The starting design was an antibody Fv modelled against a largely helical surface of a Sel1 repeat family protein from Pseudomonadota.

Target: MPFSDIEIQPGGLLGADANADEFYQAGLACAAGVGSEMDLISAHKWFNLAVSKGHEEARVQRQEMADMLSSEEVKVALSSARDWLSLAN

Starting design: VH: QVELVQSGAEVKKPGESLKISCKGSGYNFASYDIGWVRQAPGKGLEWMGEIDLEYGLTEYSPSFQGQVTISADKSISTAYLQWSSLKASDTAMYYCARLSQLGQDFAYWGQGTLVTVSS VL: DIALTQPASVSGSPGQSITISCTGTSSDIGGYSYVSWYQQHPGKAPKLMIYEDSQRPSGVSNRFSGSKSGNTASLTISGLQAEDEADYYCSSYDLGSSQNVFGGGTKLTVL

The two are predicted to dock like this:
Amino acid sequence: MPFSDIEIQPGGLLGADANADEFYQAGLACAAGVGSEMDLISAHKWFNLAVSKGHEEARVQRQEMADMLSSEEVKVALSSARDWLSLAN
Amino acid sequence: QVELVQSGAEVKKPGESLKISCKGSGYNFASYDIGWVRQAPGKGLEWMGEIDLEYGLTEYSPSFQGQVTISADKSISTAYLQWSSLKASDTAMYYCARLSQLGQDFAYWGQGTLVTVSS
Amino acid sequence: DIALTQPASVSGSPGQSITISCTGTSSDIGGYSYVSWYQQHPGKAPKLMIYEDSQRPSGVSNRFSGSKSGNTASLTISGLQAEDEADYYCSSYDLGSSQNVFGGGTKLTVL
Repeated sequence: MPFSDIEIQPGGLLGADANADEFYQAGLACAAGVGSEMDLISAHKWFNLAVSKGHEEARVQRQEMADMLSSEEVKVALSSARDWLSLAN
Repeated sequence: QVELVQSGAEVKKPGESLKISCKGSGYNFASYDIGWVRQAPGKGLEWMGEIDLEYGLTEYSPSFQGQVTISADKSISTAYLQWSSLKASDTAMYYCARLSQLGQDFAYWGQGTLVTVSS
Repeated sequence: DIALTQPASVSGSPGQSITISCTGTSSDIGGYSYVSWYQQHPGKAPKLMIYEDSQRPSGVSNRFSGSKSGNTASLTISGLQAEDEADYYCSSYDLGSSQNVFGGGTKLTVL
């Protein structure tokens, strides 16, 4: 089942030219489980990247993820965002 | 109310060891990182490093790696900054500060600990 | 090692607006990293005035505003008052060196 075990996570194809709206939509997809399993840690990551580019609505969504996550899970999301930025650039 | 209270001023000689403290109250101590910031007399702020209190993981500025040790004792809500051998150039004000939930800003600061190292 | 660049000093008269700049690089301010601003009166600990580029903590006057464009962040103080006389520092995370960095500081004098 090698091919059927592979999922493309929301935002997995974003690169250095991504804009705030693309990050926001990836966050929404992760939070809702669209096209993949629901992943609130990844949703927080994408919303945070959207906020960093000036997406104000994403700020509300980011807080909603943080309210549902443990403090450790929020730290994982923050670390993941920094790691993604390092790789995408 | 969130409060960070630091240990008192220290006067030391080169080569002596020192451990200064930062006690947090009014919040869940383990839920937020503590950072340390140096300010030499008449100079600006320098980030030294920080500690993740939940897991005890530390991160250091390259300028301070190997020069100091950051640690904590969660049972008494206290973070520490430690030197094994002080230098005259360690003379400075040292602040502890609590990082925000996102870990990128210092919302709460201790009052500072003045360390003077002179022969 | 590399600090964010701020002017060494700025001055203004009561009631005026002033702006303090903070210039970095594409690996810190110009990337996806947030900027924060701190006020420090003589002999006192720094106080957070702005976080996440433009957000004010509770209890900070709306006379303080922050913005960011490209590699440069700005702190604007409107309706300048005598108590605004202090040192101001910007801060950002630098992905290239994996560390937090501060600007060199700006002394604001209210004349």

With each chain numbered sequentially, the heavy-chain CDR-H1 and CDR-H2 loops gathered around target Ser71, Glu72 and Lys75, while CDR-H3 lay against Arg62 and Leu78. The light-chain loops met target residues from Asn48 to Arg62, along with Arg82 and Leu85. All structures, and every verdict on whether an edit helped binding, came from computation rather than experiment.

## Round 1: heavy-chain D33T

The edit D33T replaced heavy-chain Asp33, which formed a salt bridge with target Lys75. A large predicted loss followed. The variant could not be placed reliably, but neutral threonine presumably left the lysine short of a charged partner.

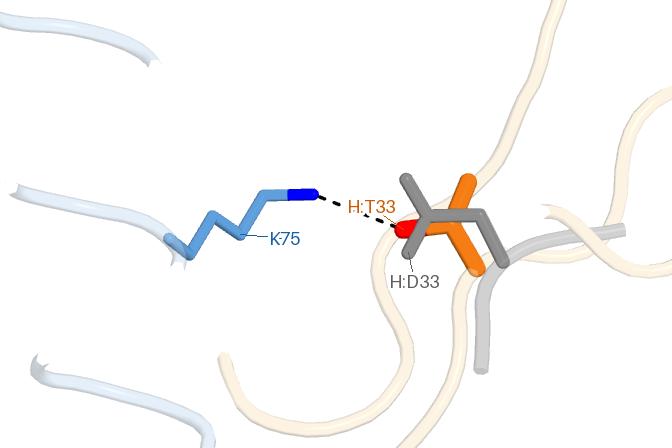
Heavy-chain D33T beside target Lys75, with the old side chain gray, the new one orange and the target blue. In every panel, a dashed line is a polar contact in that particular model; the text goes by what most predictions agree on, which may be fewer bonds.

## Round 2: heavy-chain D52K

Heavy-chain Asp52 rested against the same lysine and paired with its charge. Reversing the aspartate's charge with D52K brought a large predicted loss. No dependable pose emerged, though repulsion between the two lysines was a likely cause.

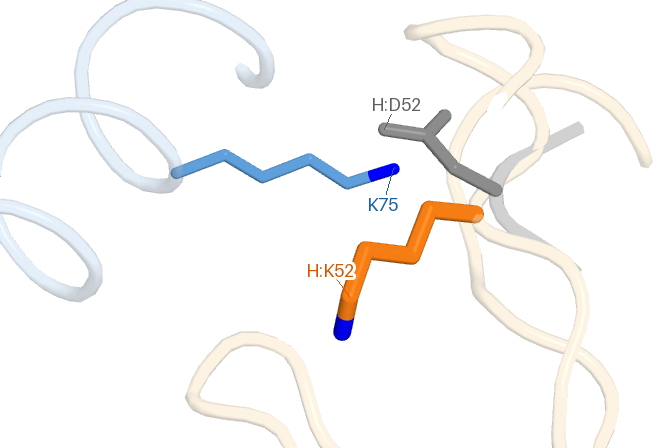
Heavy-chain D52K, overlaid on the earlier pose, with target Lys75.

## Round 3: heavy-chain D33Y, light-chain E52D

Heavy-chain D33Y removed a partner of target Lys75, while light-chain E52D shortened the glutamate that bridged target Arg59 and Arg62. Together they produced a large predicted loss and an uncertain pose. Losing Asp33 may have sufficed, so the effect of the shorter acid remained unknown.

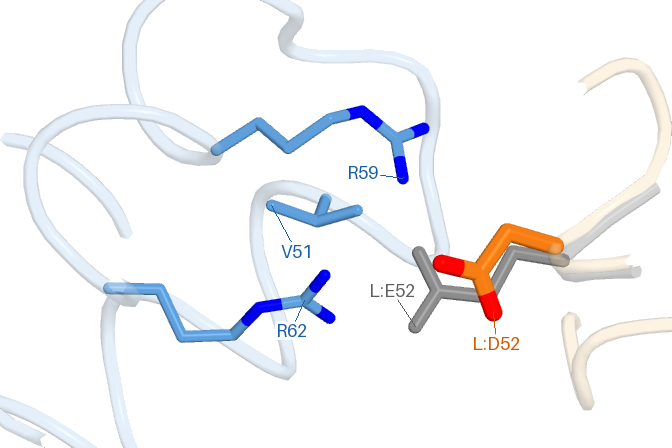
Light-chain E52D, overlaid on the earlier pose, with target Val51, Arg59 and Arg62.

## Round 4: light-chain L95R

In CDR-L3, L95R replaced a light-chain leucine that leaned on target Arg82 and Leu85. The result was a predicted loss. New contacts could not be assigned, but a positive charge probably suited neither target neighbour.

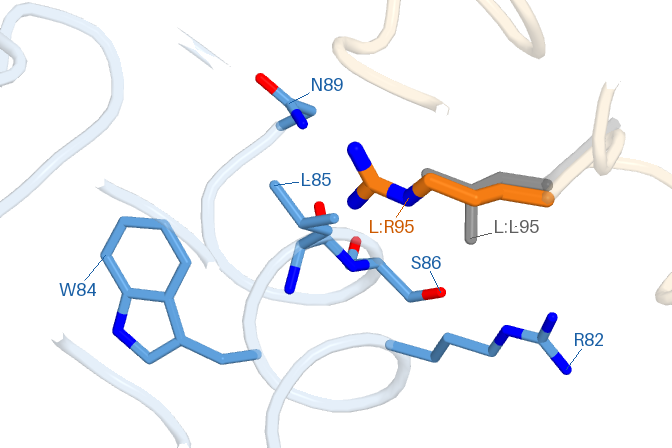
Light-chain L95R, overlaid on the earlier pose, with target Arg82, Trp84, Leu85, Ser86 and Asn89.

## Round 5: light-chain S54D

Light-chain Ser54, in CDR-L2, had no lasting target contact. S54D gave a predicted gain and entered the baseline. The new aspartate sat near target Glu56, a like charge, which did not explain the improvement. Longer-range attraction to target Arg59 may have contributed.

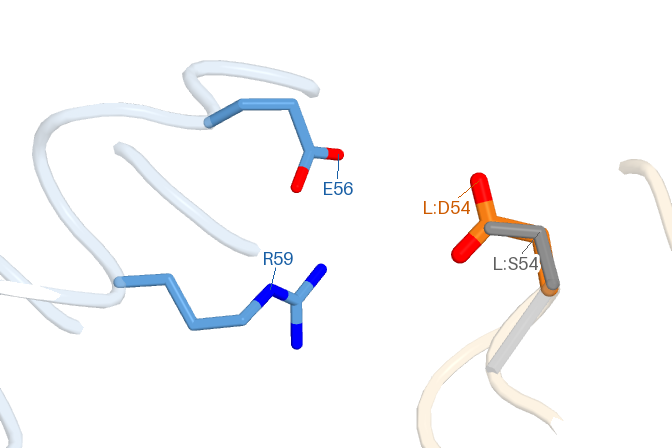
Light-chain S54D with target Glu56 and Arg59.

## Round 6: heavy-chain E54H

E54H replaced heavy-chain Glu54, which hydrogen-bonded to target Ser71 and lay close to Glu72. The predicted loss was large, and the pose unresolved. Removing the bond, or a negative charge near target Lys75, could have been responsible.

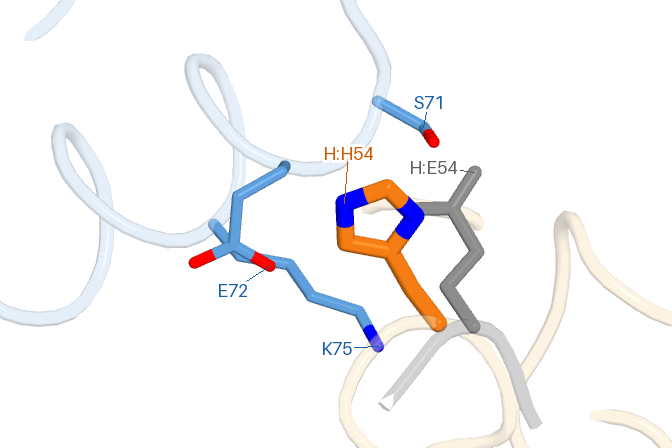
Heavy-chain E54H, overlaid on the earlier pose, with target Ser71, Glu72 and Lys75.

## Round 7: heavy-chain L53P and S100T

L53P in CDR-H2 and S100T in CDR-H3 changed two heavy-chain residues without persistent target contacts. The pair yielded a predicted gain, and both were kept. Neither new residue engaged the target steadily, but heavy-chain Glu54 lost both its bond to target Ser71 and its proximity to Glu72, suggesting that the bond was dispensable. Altered loop shape may have eased repulsion, although neither edit could be credited alone.

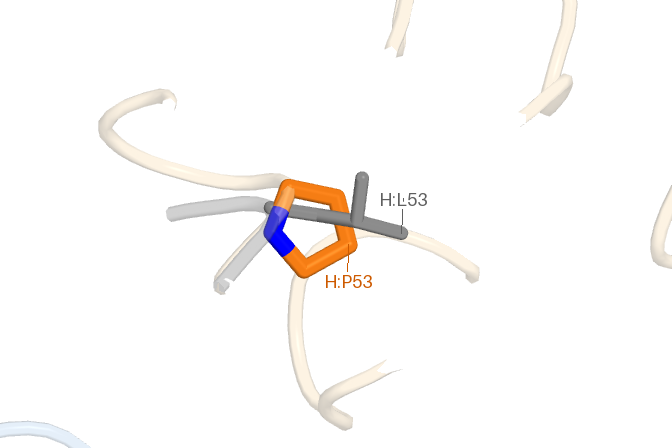
Heavy-chain L53P, with no target residue near enough to draw.

## Round 8: light-chain Y34D and E52A

Light-chain Tyr34, in CDR-L1, hydrogen-bonded to target Asn48 and Arg62 and to the backbone of Asn48 and Ser52, while covering Val51 and Ser52. Y34D replaced it, and light-chain E52A removed the acid paired with target Arg59 and Arg62. This combination suffered a large predicted loss. No trustworthy pose remained, plausibly because two adjoining sets of contacts disappeared at once.

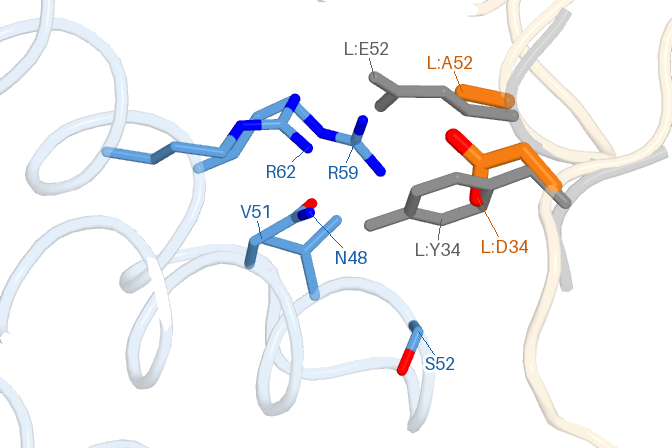
Light-chain Y34D and E52A, overlaid on the earlier pose, with target Asn48, Val51, Ser52, Arg59 and Arg62.

## Round 9: light-chain Y93L

Light-chain Tyr93 lay against target Arg82. Y93L led to a large predicted loss, with no clear placement of the variant. A flat aromatic ring may have suited the arginine, or supported CDR-L3, better than branched leucine.

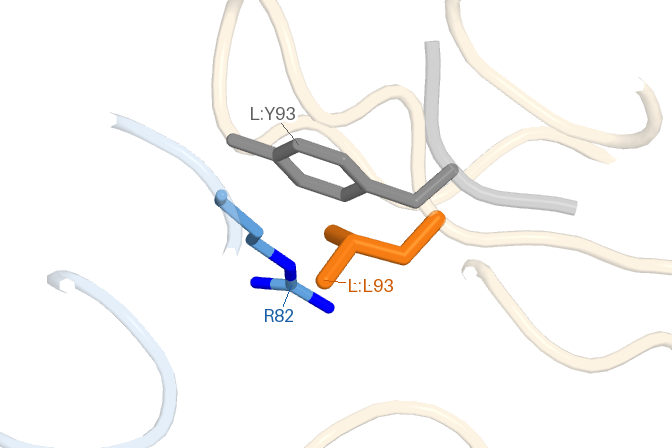
Light-chain Y93L, overlaid on the earlier pose, with target Arg82.

## Round 10: light-chain L95Q

L95Q put a neutral amide where light-chain Leu95 touched target Arg82 and Leu85. It registered a predicted loss, even though glutamine hydrogen-bonded to target Ser86 and the backbone of Arg82. Taken with L95R, this suggested a preference for nonpolar packing, since new hydrogen bonds need not repay the cost of shedding water.

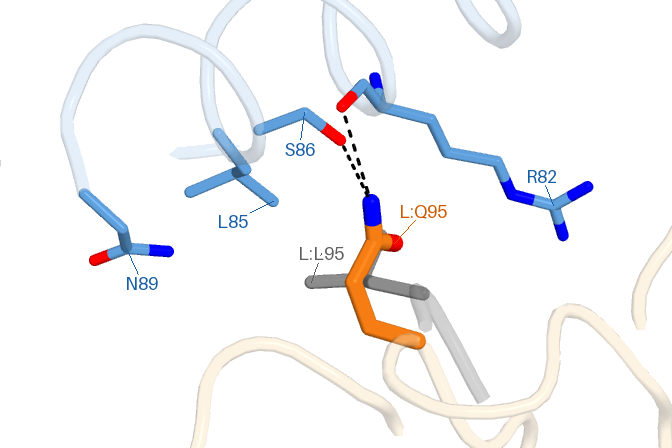
Light-chain L95Q with target Arg82, Leu85, Ser86 and Asn89.

## Round 11: light-chain G31R

Light-chain Gly31, in CDR-L1, only grazed target Leu85 and Asn89. With G31R came a predicted gain and a new baseline. The arginine merely brushed target Ala16, Ser52 and Lys53, but contacts shifted elsewhere. Heavy-chain Asp52 settled against target Lys75, light-chain Tyr32 against target Phe23, and light-chain Leu95 against target Ser52, while light-chain Tyr93 and Leu95 left target Arg82. The benefit was therefore probably indirect.

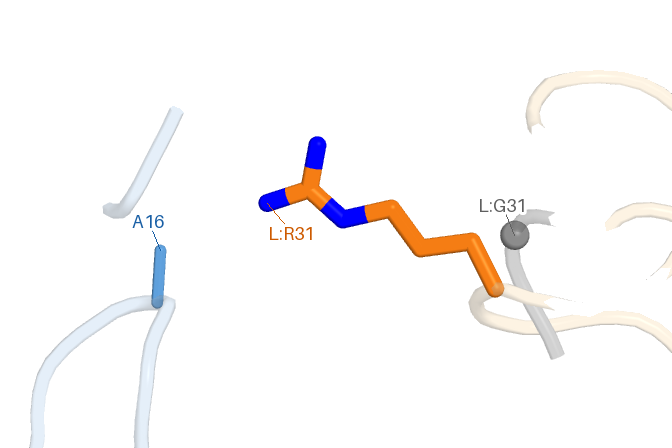
Light-chain G31R near target Ala16, with the old binder overlaid on the new pose.

## Round 12: heavy-chain D33Q

D33Q exchanged heavy-chain Asp33, still paired with target Lys75, for an amide. The outcome was a large predicted loss. Glutamine found no stable contact, and new light-chain interactions, including salt bridges from Arg31 to target Asp17 and from Asp54 to target Arg59, did not compensate. Every replacement of Asp33 had removed its charge, the likeliest common cause.

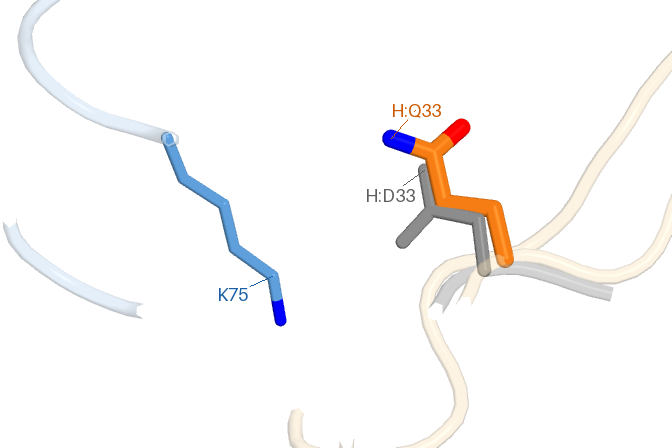
Heavy-chain D33Q with target Lys75.

## Round 13: heavy-chain Q104Y, light-chain Y34Q

Heavy-chain Q104Y enlarged a CDR-H3 residue that skimmed target Asn48, and light-chain Y34Q replaced the tyrosine engaging target Asn48, Val51, Ser52 and Arg62. A large loss was predicted. Heavy-chain Tyr104 hydrogen-bonded to target Asn48 and met Leu78, but light-chain Gln34 scarcely reached the old partners. The missing Tyr34 network seemed the likelier cause, though the edits were not separated.

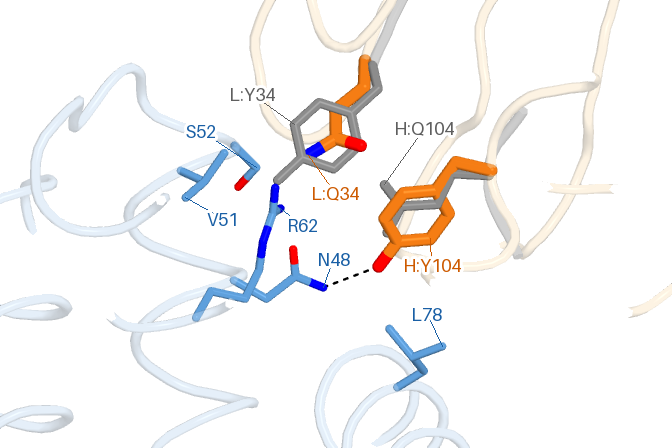
Light-chain Y34Q and heavy-chain Q104Y with target Asn48, Val51, Ser52, Arg62 and Leu78.

## Round 14: light-chain R31Y

R31Y replaced light-chain Arg31, in glancing contact with target Ala16, Ser52 and Lys53. Predicted binding was essentially unchanged, and the baseline stood. Tyrosine held no consistent contact, implying that the positive charge mattered little.

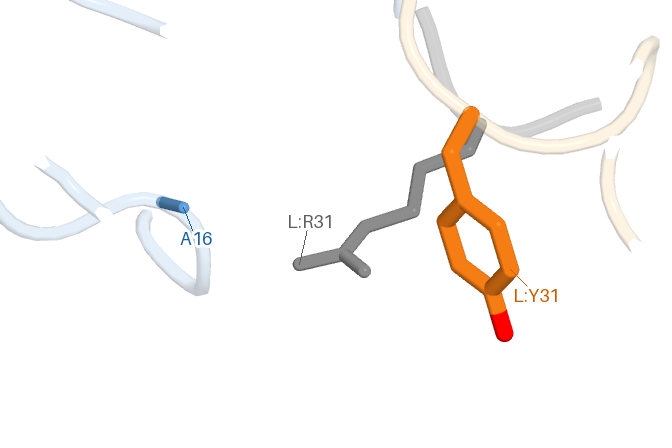
Light-chain R31Y with target Ala16.

## Round 15: heavy-chain S31R, light-chain R31N

Heavy-chain S31R changed a serine at the fringe of target Ser71 and Lys75, while light-chain R31N replaced the loosely engaged arginine. Neither a clear gain nor a loss was predicted, so the baseline stayed. Heavy-chain Arg31 just reached target Ser71, light-chain Asn31 made no regular contact, and heavy-chain Tyr55 gained a hydrogen bond to target Glu72. Both edited positions appeared peripheral.

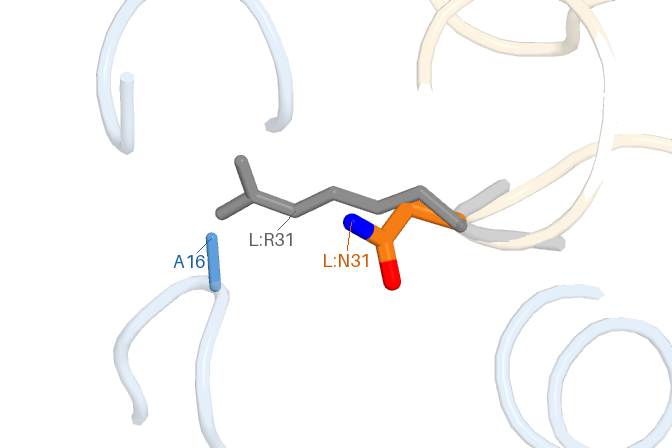
Light-chain R31N with target Ala16.

## The final design and the target's preferences

The best design carried heavy-chain L53P and S100T with light-chain S54D and G31R, a large predicted gain over the start.

Final design: VH: QVELVQSGAEVKKPGESLKISCKGSGYNFASYDIGWVRQAPGKGLEWMGEIDPEYGLTEYSPSFQGQVTISADKSISTAYLQWSSLKASDTAMYYCARLTQLGQDFAYWGQGTLVTVSS VL: DIALTQPASVSGSPGQSITISCTGTSSDIGRYSYVSWYQQHPGKAPKLMIYEDDQRPSGVSNRFSGSKSGNTASLTISGLQAEDEADYYCSSYDLGSSQNVFGGGTKLTVL

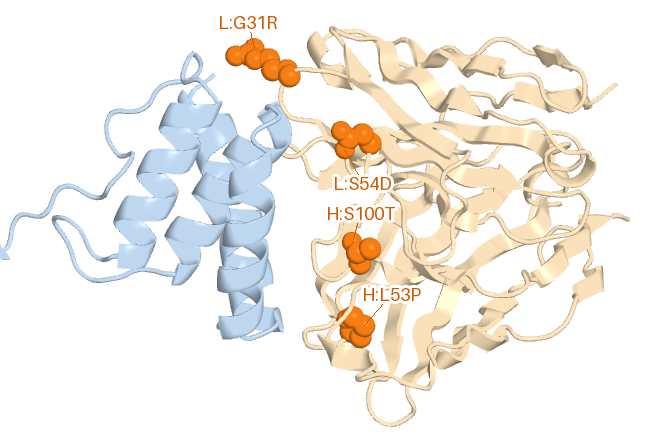
The final complex, with the target pale blue, the binder pale orange and side chains changed from the start as orange spheres.

The predictions favored acids facing the target's basic residues: heavy-chain Asp33 and Asp52 at Lys75, and light-chain Glu52 at Arg59 and Arg62. They also favored light-chain Tyr34, combining packing with hydrogen bonds around target Asn48 and Ser52, although it and Glu52 were only changed alongside other edits. In the confidently modelled final interface, light-chain Tyr32 covered target Phe23, Leu49, Lys53 and Leu85, heavy-chain Tyr55 and Leu102 rested on target Glu72 and Arg62 respectively, and light-chain Ser98 hydrogen-bonded to target Arg82.

Predicted gains came from positions with little direct contact. The changes to avoid were removing or reversing negative charge around target Lys75, including that of heavy-chain Glu54, giving up the rings of light-chain Tyr34 or Tyr93, and making light-chain Leu95 polar or charged.